A protein surface made of a β-strand beside a pair of helices poses a double chemical problem. The strand presents backbone groups that need precisely aligned hydrogen bond partners, while the helices present a mixture of nonpolar and charged side chains that must be matched in shape and polarity. Our target, a PqqD family protein from unclassified Zetaproteobacteria, has such a site, and our binder is a nanobody.

Target sequence: MPLPEHPEKIANLSSEELEGLDEVIYVRPDTGASFSLNLTAAAVLDLCDGKRSRTDIAGIIAGGTGGGTDMTRVCDDVDTILKQFVDCGLIRAAD

Starting nanobody: QVQLVESGGGVVQPGRSLRLSCAASGSLKHFDWIGWYRQAPGKQRELVASISITDGNTNYADSVKGRFTISRDNSKNTMYLQMNSLKPEDTAVYYCYAGKILYRSRGSEIYEVYWGQGTQVTVSS

The predicted pose of the binder on its target:
Amino acid sequence: MPLPEHPEKIANLSSEELEGLDEVIYVRPDTGASFSLNLTAAAVLDLCDGKRSRTDIAGIIAGGTGGGTDMTRVCDDVDTILKQFVDCGLIRAAD
Amino acid sequence: QVQLVESGGGVVQPGRSLRLSCAASGSLKHFDWIGWYRQAPGKQRELVASISITDGNTNYADSVKGRFTISRDNSKNTMYLQMNSLKPEDTAVYYCYAGKILYRSRGSEIYEVYWGQGTQVTVSS
């Protein structure tokens, strides 16, 4: 599936943090399907605001990891995670 | 498509035992983790016990170690939580859950999770 240029979380996505596990449960309001994301994956989803490009998201993730970061690698990682979010229905499909 | 149904909850006195069951409508072998969470009023849902399907490793919350035992019977697609020496602090809704890894790479993890409806356990005199 093609990735949206400006990824956006679906509307009314609910979440719950699990005590002591550094994971967040997200529940799709339309299907009830539940997904557990660790904090790293949840950070990418949080940046999906419909305004940031995929490259903007990658830049923010890379900035948080310190020096020596391979931007091409980070962009590939972010795109792979975003594909999973499209497949799970956590972000809107490309229009 | 997998449904999880808990049973065995109830009201008991401190120091007594209960055994919870979780029956799955499909094969448990399709999951990577199975286990139990609980939620007391006003608190976040917390892990009680889990089993990794692939290696059989168990994990227990510190508050239940030595008192609770998780087990499973793959032939019946059922898992169990034996709860001994129950305390008022164990009062909660107990949920069974199953998780399947969708993505795990480079520090990022995404699981699909399935929850039962919950069964109430109340420990009071």
């Amino acid at each position: 599936m093609p990735l949206p240029e400006h990824p956006e979380k679906i509307a009314n996505l609910s979440s719950e943090e699990l005590e002591g596990l550094d994971e967040v449960i997200y529940v799709r309001p339309d299907t009830g399907a539940s997904f557990s994301l660790n904090l790293t994956a949840a950070a990418v989803l949080d940046l999906c605001d419909g305004k940031r490009s995929r490259t903007d998201i990658a830049g923010i993730i890379a900035g948080g990891t310190g020096g020596g970061t391979d931007m091409t690698r980070v962009c590939d990682d972010v795109d792979t995670i975003l594909k999973q979010f499209v497949d799970c229905g956590l972000i809107r499909a490309a229009d | 498509q997998v449904q999880l149904v808990e049973s065995g909850g109830g009201v008991v006195q401190p120091g007594r035992s209960l055994r919870l069951s979780c029956a799955a409508s499909g094969s448990l072998k399709h999951f990577d983790w199975i286990g139990w969470y609980r939620q007391a009023p006003g608190k976040q849902r917390e892990l009680v016990a889990s089993i990794s399907i692939t290696d059989g490793n168990t994990n227990y919350a510190d508050s239940v170690k030595g008192r609770f035992t998780i087990s499973r019977d793959n032939s019946k697609n059922t898992m169990y939580l034996q709860m001994n020496s129950l305390k008022p602090e164990d009062t909660a809704v107990y949920y069974c859950y199953a998780g399947k890894i969708l993505y795990r790479s480079r520090g990022s993890e995404i699981y699909e999770v399935y929850w039962g409806q919950g069964t109430q356990v109340t420990v009071s005199s």

Every structure and every judgment of binding here rests on computation rather than experiment. Residues are numbered sequentially along each chain, not by an antibody convention. Mutations are always in the binder, and each mutant is compared with the parent sequence, meaning the best design so far.

At the outset, the binder's CDR3 loop pairs its backbone with target S34, S36 and N38 and reaches across to the helix bearing target D77, I81 and Q84. Binder framework residues Y37, R45 and E46 meet the target segment from E16 to L21.

Consider first I110S with Y111H. I110 rests against target L37, Q84 and F85, while Y111 lies on target S36 and pairs with its backbone. When these mutations are applied, predicted binding weakens sharply. The mutant cannot be placed reliably on the target. Loss of nonpolar bulk at 110 is a plausible cause, although Y111H may share the responsibility.

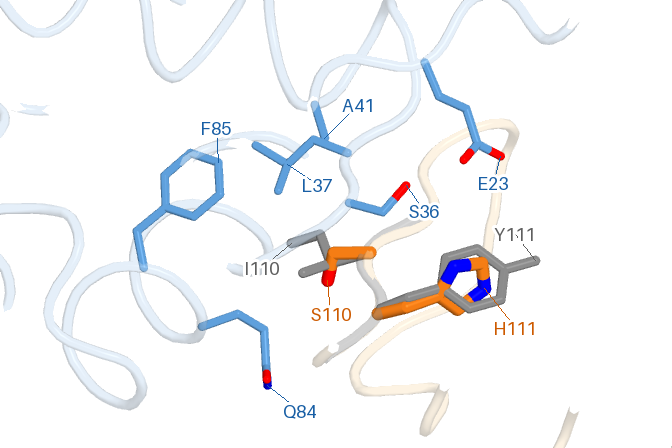
I110S and Y111H are shown with old side chains in gray, new ones in orange, and target residues, including S36, L37 and F85, in blue. Only one of the repeated predictions is pictured each time, with dashes for its possible hydrogen bonds; the description keeps to bonds found in a majority of the models.

R106L removes an arginine that forms a salt bridge with target D77 but also lies against the like-charged target R73. This mutant is expected to bind on par with the parent sequence, which is kept. Leucine still touches D77, and the lost attraction may be offset by the lost repulsion.

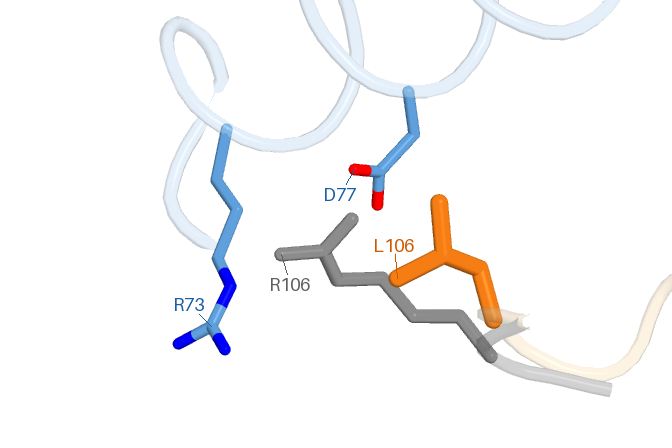
R106L is shown beside target R73 and D77.

E112R reverses the charge of a residue lying on target F35. The prediction places it above the parent sequence, and it is carried forward. Arginine covers target A33 as well as F35 and hydrogen bonds to the backbone of target S34. Its longer reach and ability to donate hydrogen bonds probably suit this strand.

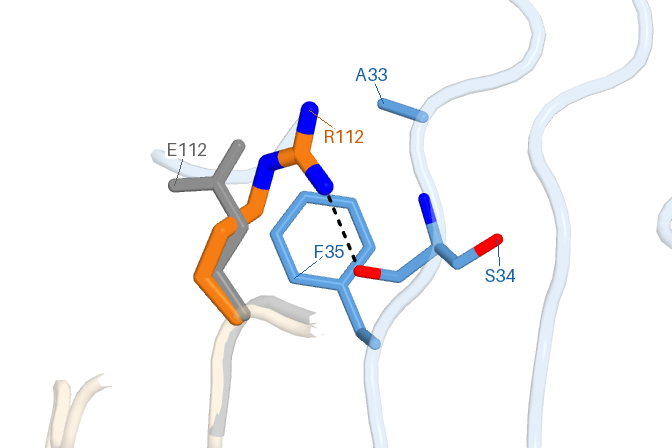
E112R is shown with target A33, S34 and F35.

R106H again replaces the arginine paired with target D77 and close to target R73. Modeling suggests that the binder retains its affinity, and the parent sequence stands. Histidine touches D77 without a salt bridge, implying that the ion pair brings little net benefit.

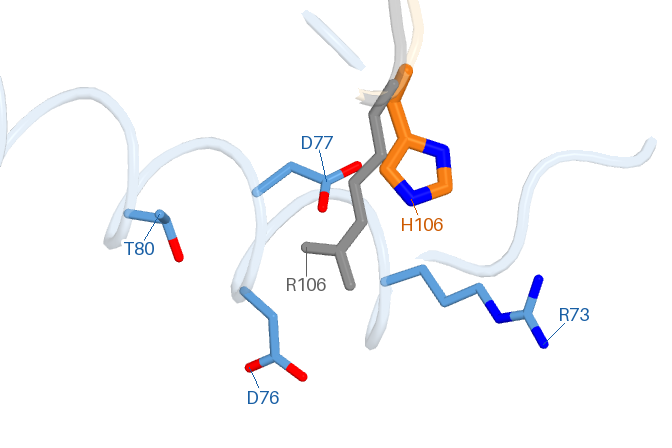
R106H is shown near target R73, D76, D77 and T80.

S108A and E109H alter adjacent residues: S108 touches target A41 and I81, and E109 holds target N38 through its backbone. The mutant is predicted to be better able to bind, and both mutations are adopted. A108 now meets target T40, while H109 keeps the N38 pairing, touches target L37 and hydrogen bonds to target E23. Giving that carboxylate a partner may help, but neither mutation can be credited alone.

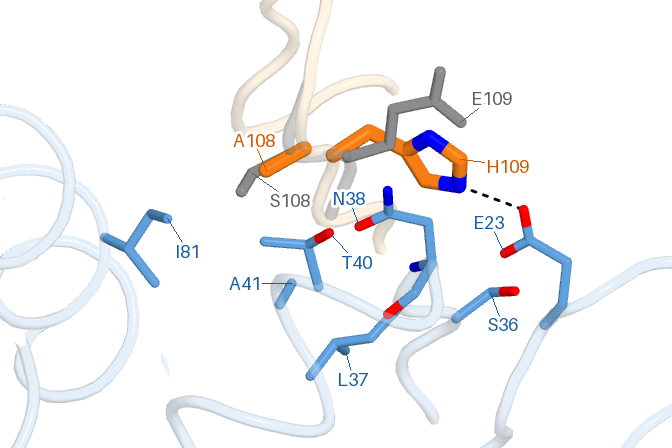
S108A and E109H are shown with target E23, L37, N38 and T40.

Next come S105I, at a position without steady target contact, and H109E, which replaces the histidine bonded to target E23. With this pair, computed binding gets much worse. I105 finds no lasting partner, E109 keeps the N38 pairing but not the E23 bond, and binder G107 loses a backbone hydrogen bond to target T40. Placing an acid near E23 may be costly in this setting.

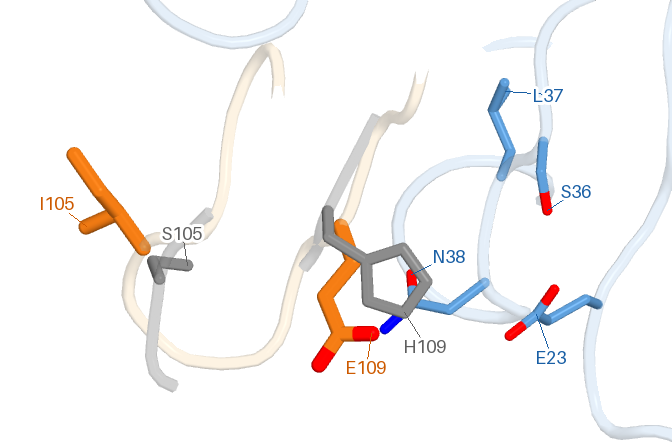
H109E and S105I are shown with target E23, S36, L37 and N38.

G107E and I110L change a glycine whose backbone bonds to target N38 and T40, and the isoleucine on target L37, Q84 and F85. When both are applied, predicted binding persists essentially unchanged, and neither is retained. E107 preserves the backbone bonds, and L110 occupies the same patch while adding target F35. A similarly sized aliphatic residue apparently serves at 110.

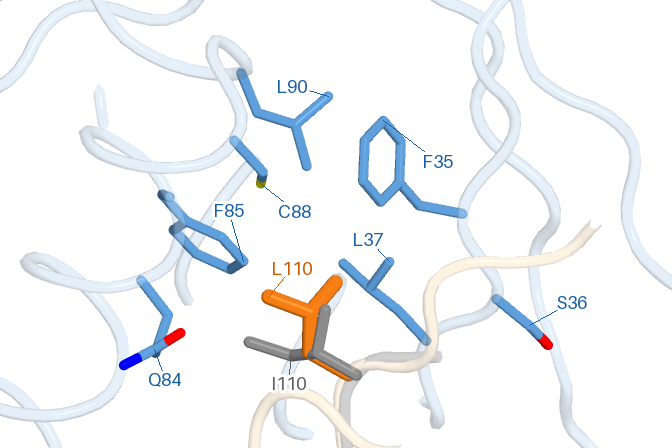
I110L is shown among target F35, L37, Q84 and F85.

S105I alone replaces the serine that has no steady target contact. This mutant is expected to bind more weakly than the parent sequence and is discarded. Isoleucine makes no lasting contact either, so the contacts do not explain the loss. The penalty is smaller than with H109E included, suggesting that H109E added to the earlier decline.

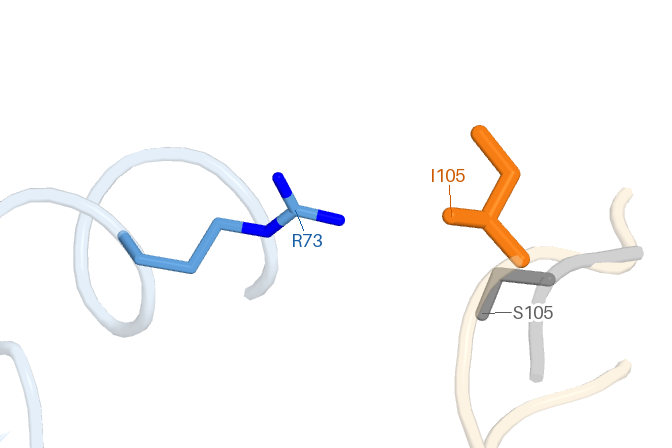
S105I is shown with target R73.

G99K and V113I combine a position lacking steady target contact with one that pairs with the backbone of target S34 and touches target F35 and S36. The calculation places this mutant above the parent sequence, which it replaces. K99 forms a salt bridge with target E23, and I113 extends to target I25, although binder H109 gives up some contacts. Charge pairing and fuller nonpolar packing could both contribute.

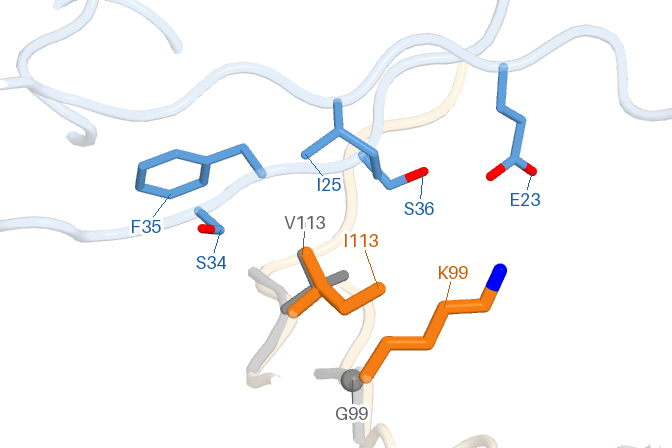
G99K and V113I are shown with target E23, I25, S34 and F35.

K29S in CDR1 and R104K in CDR3 affect residues that do not consistently touch the target. Modeling suggests that affinity is retained, and the parent sequence stays. Neither replacement engages the target, which probably accounts for the indifference.

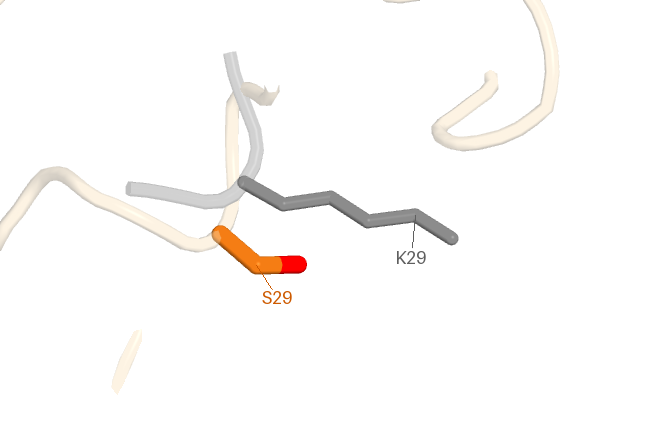
K29S is shown with no target residue close enough to draw.

G107Y and I110Y put aromatic rings in place of the glycine bonded to target N38 and T40 and the isoleucine on target L37, Q84 and F85. They are predicted to leave the nanobody less able to bind. Those contacts survive, and Y107 even reaches target D77, so no lost interaction explains the result. Tyrosine may simply fit poorly at one or both positions.

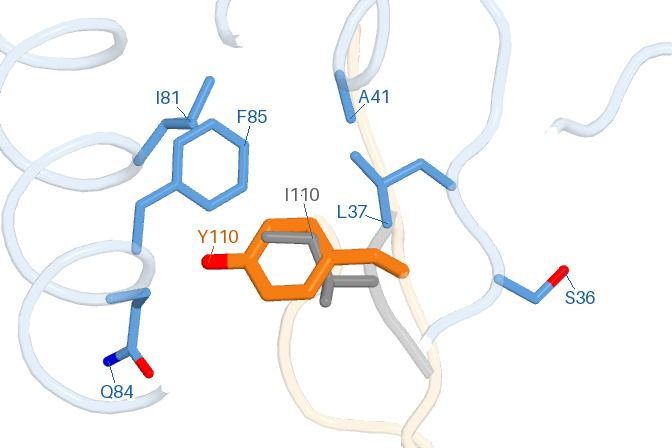
I110Y is shown among target L37, I81, Q84 and F85.

Now take Y103L, S105I and H109E together. Y103 lies on target T80, I81 and Q84, S105 has no steady partner, and H109 bonds to target E23 and N38. Here computed binding gets better, and all three mutations enter the parent sequence. L103 keeps the helix contacts, I105 now settles on target D77, T80 and I81, and E109 holds N38 while losing the E23 bond.

Why should a previously damaging pair now be part of a gain? The smaller residue at 103 may let I105 reach the helix, and binder K99, acquired in the meantime, may satisfy target E23 without help from histidine. Neither idea is tested separately, but the comparison shows how much a mutation's predicted effect can depend on its surroundings.

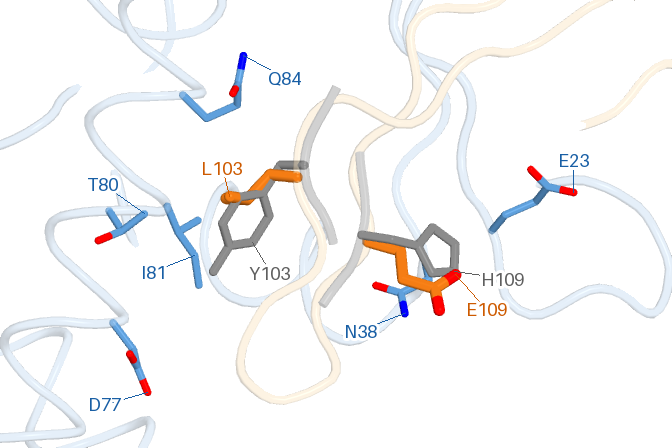
H109E and Y103L are shown with target E23, N38, T80, I81 and Q84.

K99E, R106S and R112Y replace three basic residues: K99 pairs with target E23, R106 pairs with target D77, and R112 engages target A33, S34 and F35. When they are applied, binding is expected to weaken greatly. E99 faces E23 with like charge, S106 hydrogen bonds to D77, and Y112 keeps only F35. Some framework contacts also disappear. Since other replacements at 106 are tolerated, the changes at 99 and 112 are the likelier causes.

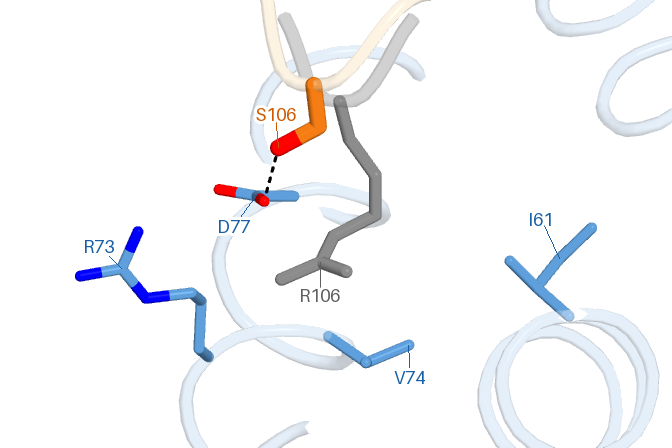
R106S is shown near target I61, R73, V74 and D77.

R106L, E109D and I110V alter the arginine on target V74 and D77, the glutamate bonded to target N38, and the isoleucine on target L37, Q84 and F85. The mutant is predicted to bind about as well as the parent sequence and is not adopted. L106 touches target D77 and I81, D109 keeps the backbone bonds, and V110 reaches only L37. A smaller aliphatic residue at 110 seems acceptable, at least in this combination.

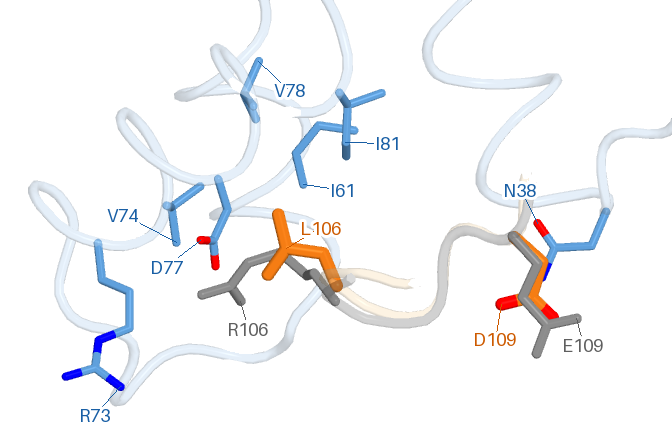
R106L and E109D are shown with target N38, V74, D77 and I81.

Y111E, R112L and I113M run along the paired strand. Y111 bonds to the backbone of target S36, R112 engages target A33 through F35, and I113 covers target I25 and S34 through S36. The prediction places this mutant far below the parent sequence. Backbone pairing persists, but E111 brings negative charge near target E23, L112 retains only F35, and M113 loses I25 and F35. Repulsion and thinner packing probably act together.

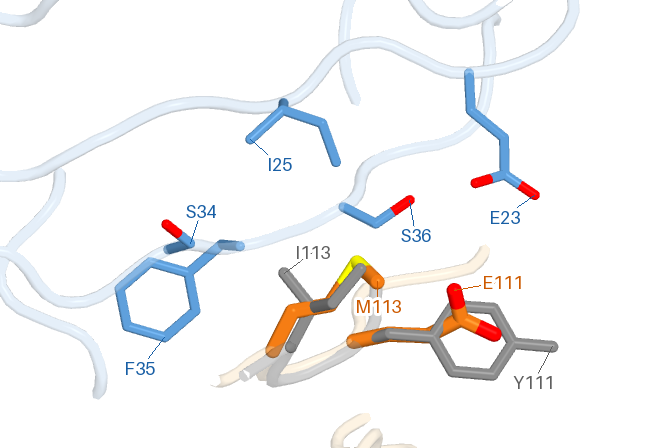
I113M and Y111E are shown with target E23, I25, S34 and S36.

L102Y and L103F enlarge the leucine on target F35 and Q84 and its neighbor on target T80, I81 and Q84. Modeling suggests that the binder loses affinity. Y102 trades its former partners for a hydrogen bond to target D87 and contact with target C88. F103 stays on the helix, but binder I105, R106 and I110 each lose some contact there, hinting that the rings disturb the loop's fit.

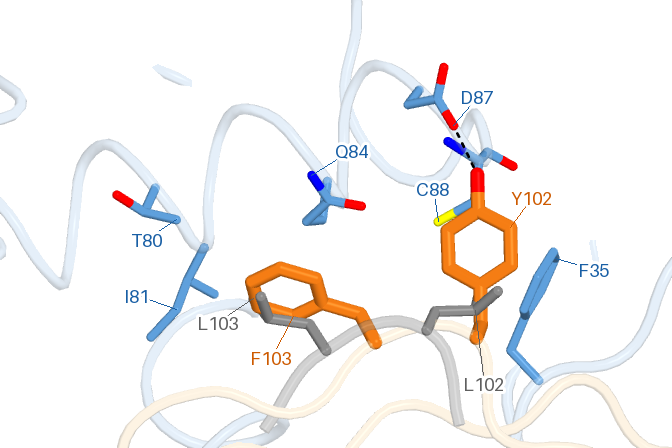
L102Y and L103F are shown with target F35, I81, Q84, D87 and C88.

L102V and I113K change the leucine on target F35 and Q84 and the isoleucine spanning target I25 and S34 through S36. They are predicted to leave the nanobody less able to bind, so the parent sequence stands. V102 keeps only Q84, while K113 gains a salt bridge with target E23 but loses I25, F35 and S36. The new ion pair apparently cannot repay the packing lost at these positions.

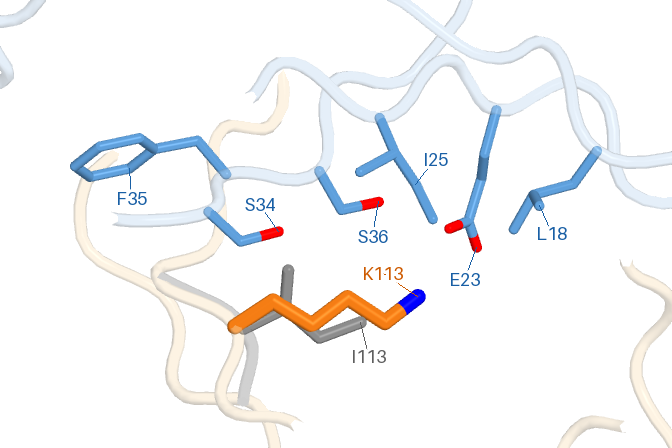
I113K is shown with target E23, I25, S34 and F35.

The best design overall therefore carries G99K, Y103L, S105I, S108A, E112R and V113I, with position 109 back at its original glutamate. Its interface is modeled with confidence, and its predicted binding is far better than that of the starting nanobody.

Final sequence: QVQLVESGGGVVQPGRSLRLSCAASGSLKHFDWIGWYRQAPGKQRELVASISITDGNTNYADSVKGRFTISRDNSKNTMYLQMNSLKPEDTAVYYCYAKKILLRIRGAEIYRIYWGQGTQVTVSS

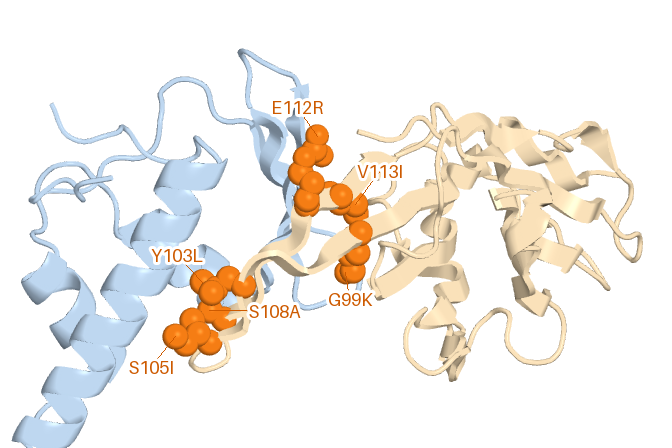
The final complex is shown with the target in pale blue, the binder in pale orange, and side chains that differ from the start as orange spheres.

For this target, the predictions favor a CDR3 whose backbone at 109, 111 and 113 pairs with target N38, S36 and S34, supported by framework contacts along target E16 to L21. Around that pairing they favor aliphatic side chains: leucine at binder 102 against target F35, leucine at 103 together with isoleucine at 105 on the helix around target I81, and isoleucine at 113 reaching target I25. Binder 110, over target L37, accepts isoleucine, leucine or valine in the combinations examined, and alanine at 108 fits beside target T40 and A41.

Basic residues are favored where they have specific partners, with lysine at binder 99 facing target E23 and arginine at 112 bonding to the backbone of target S34. Binder 106 is permissive, and the preference at 109 appears to depend on its neighbors. Although most of the evidence comes from combined mutations, the predictions argue against acids at binder 99 or 111, serine or tyrosine at 110, paired aromatic rings at 102 and 103, isoleucine at 105 where it cannot reach the helix, and giving up nonpolar packing at 113 for a salt bridge.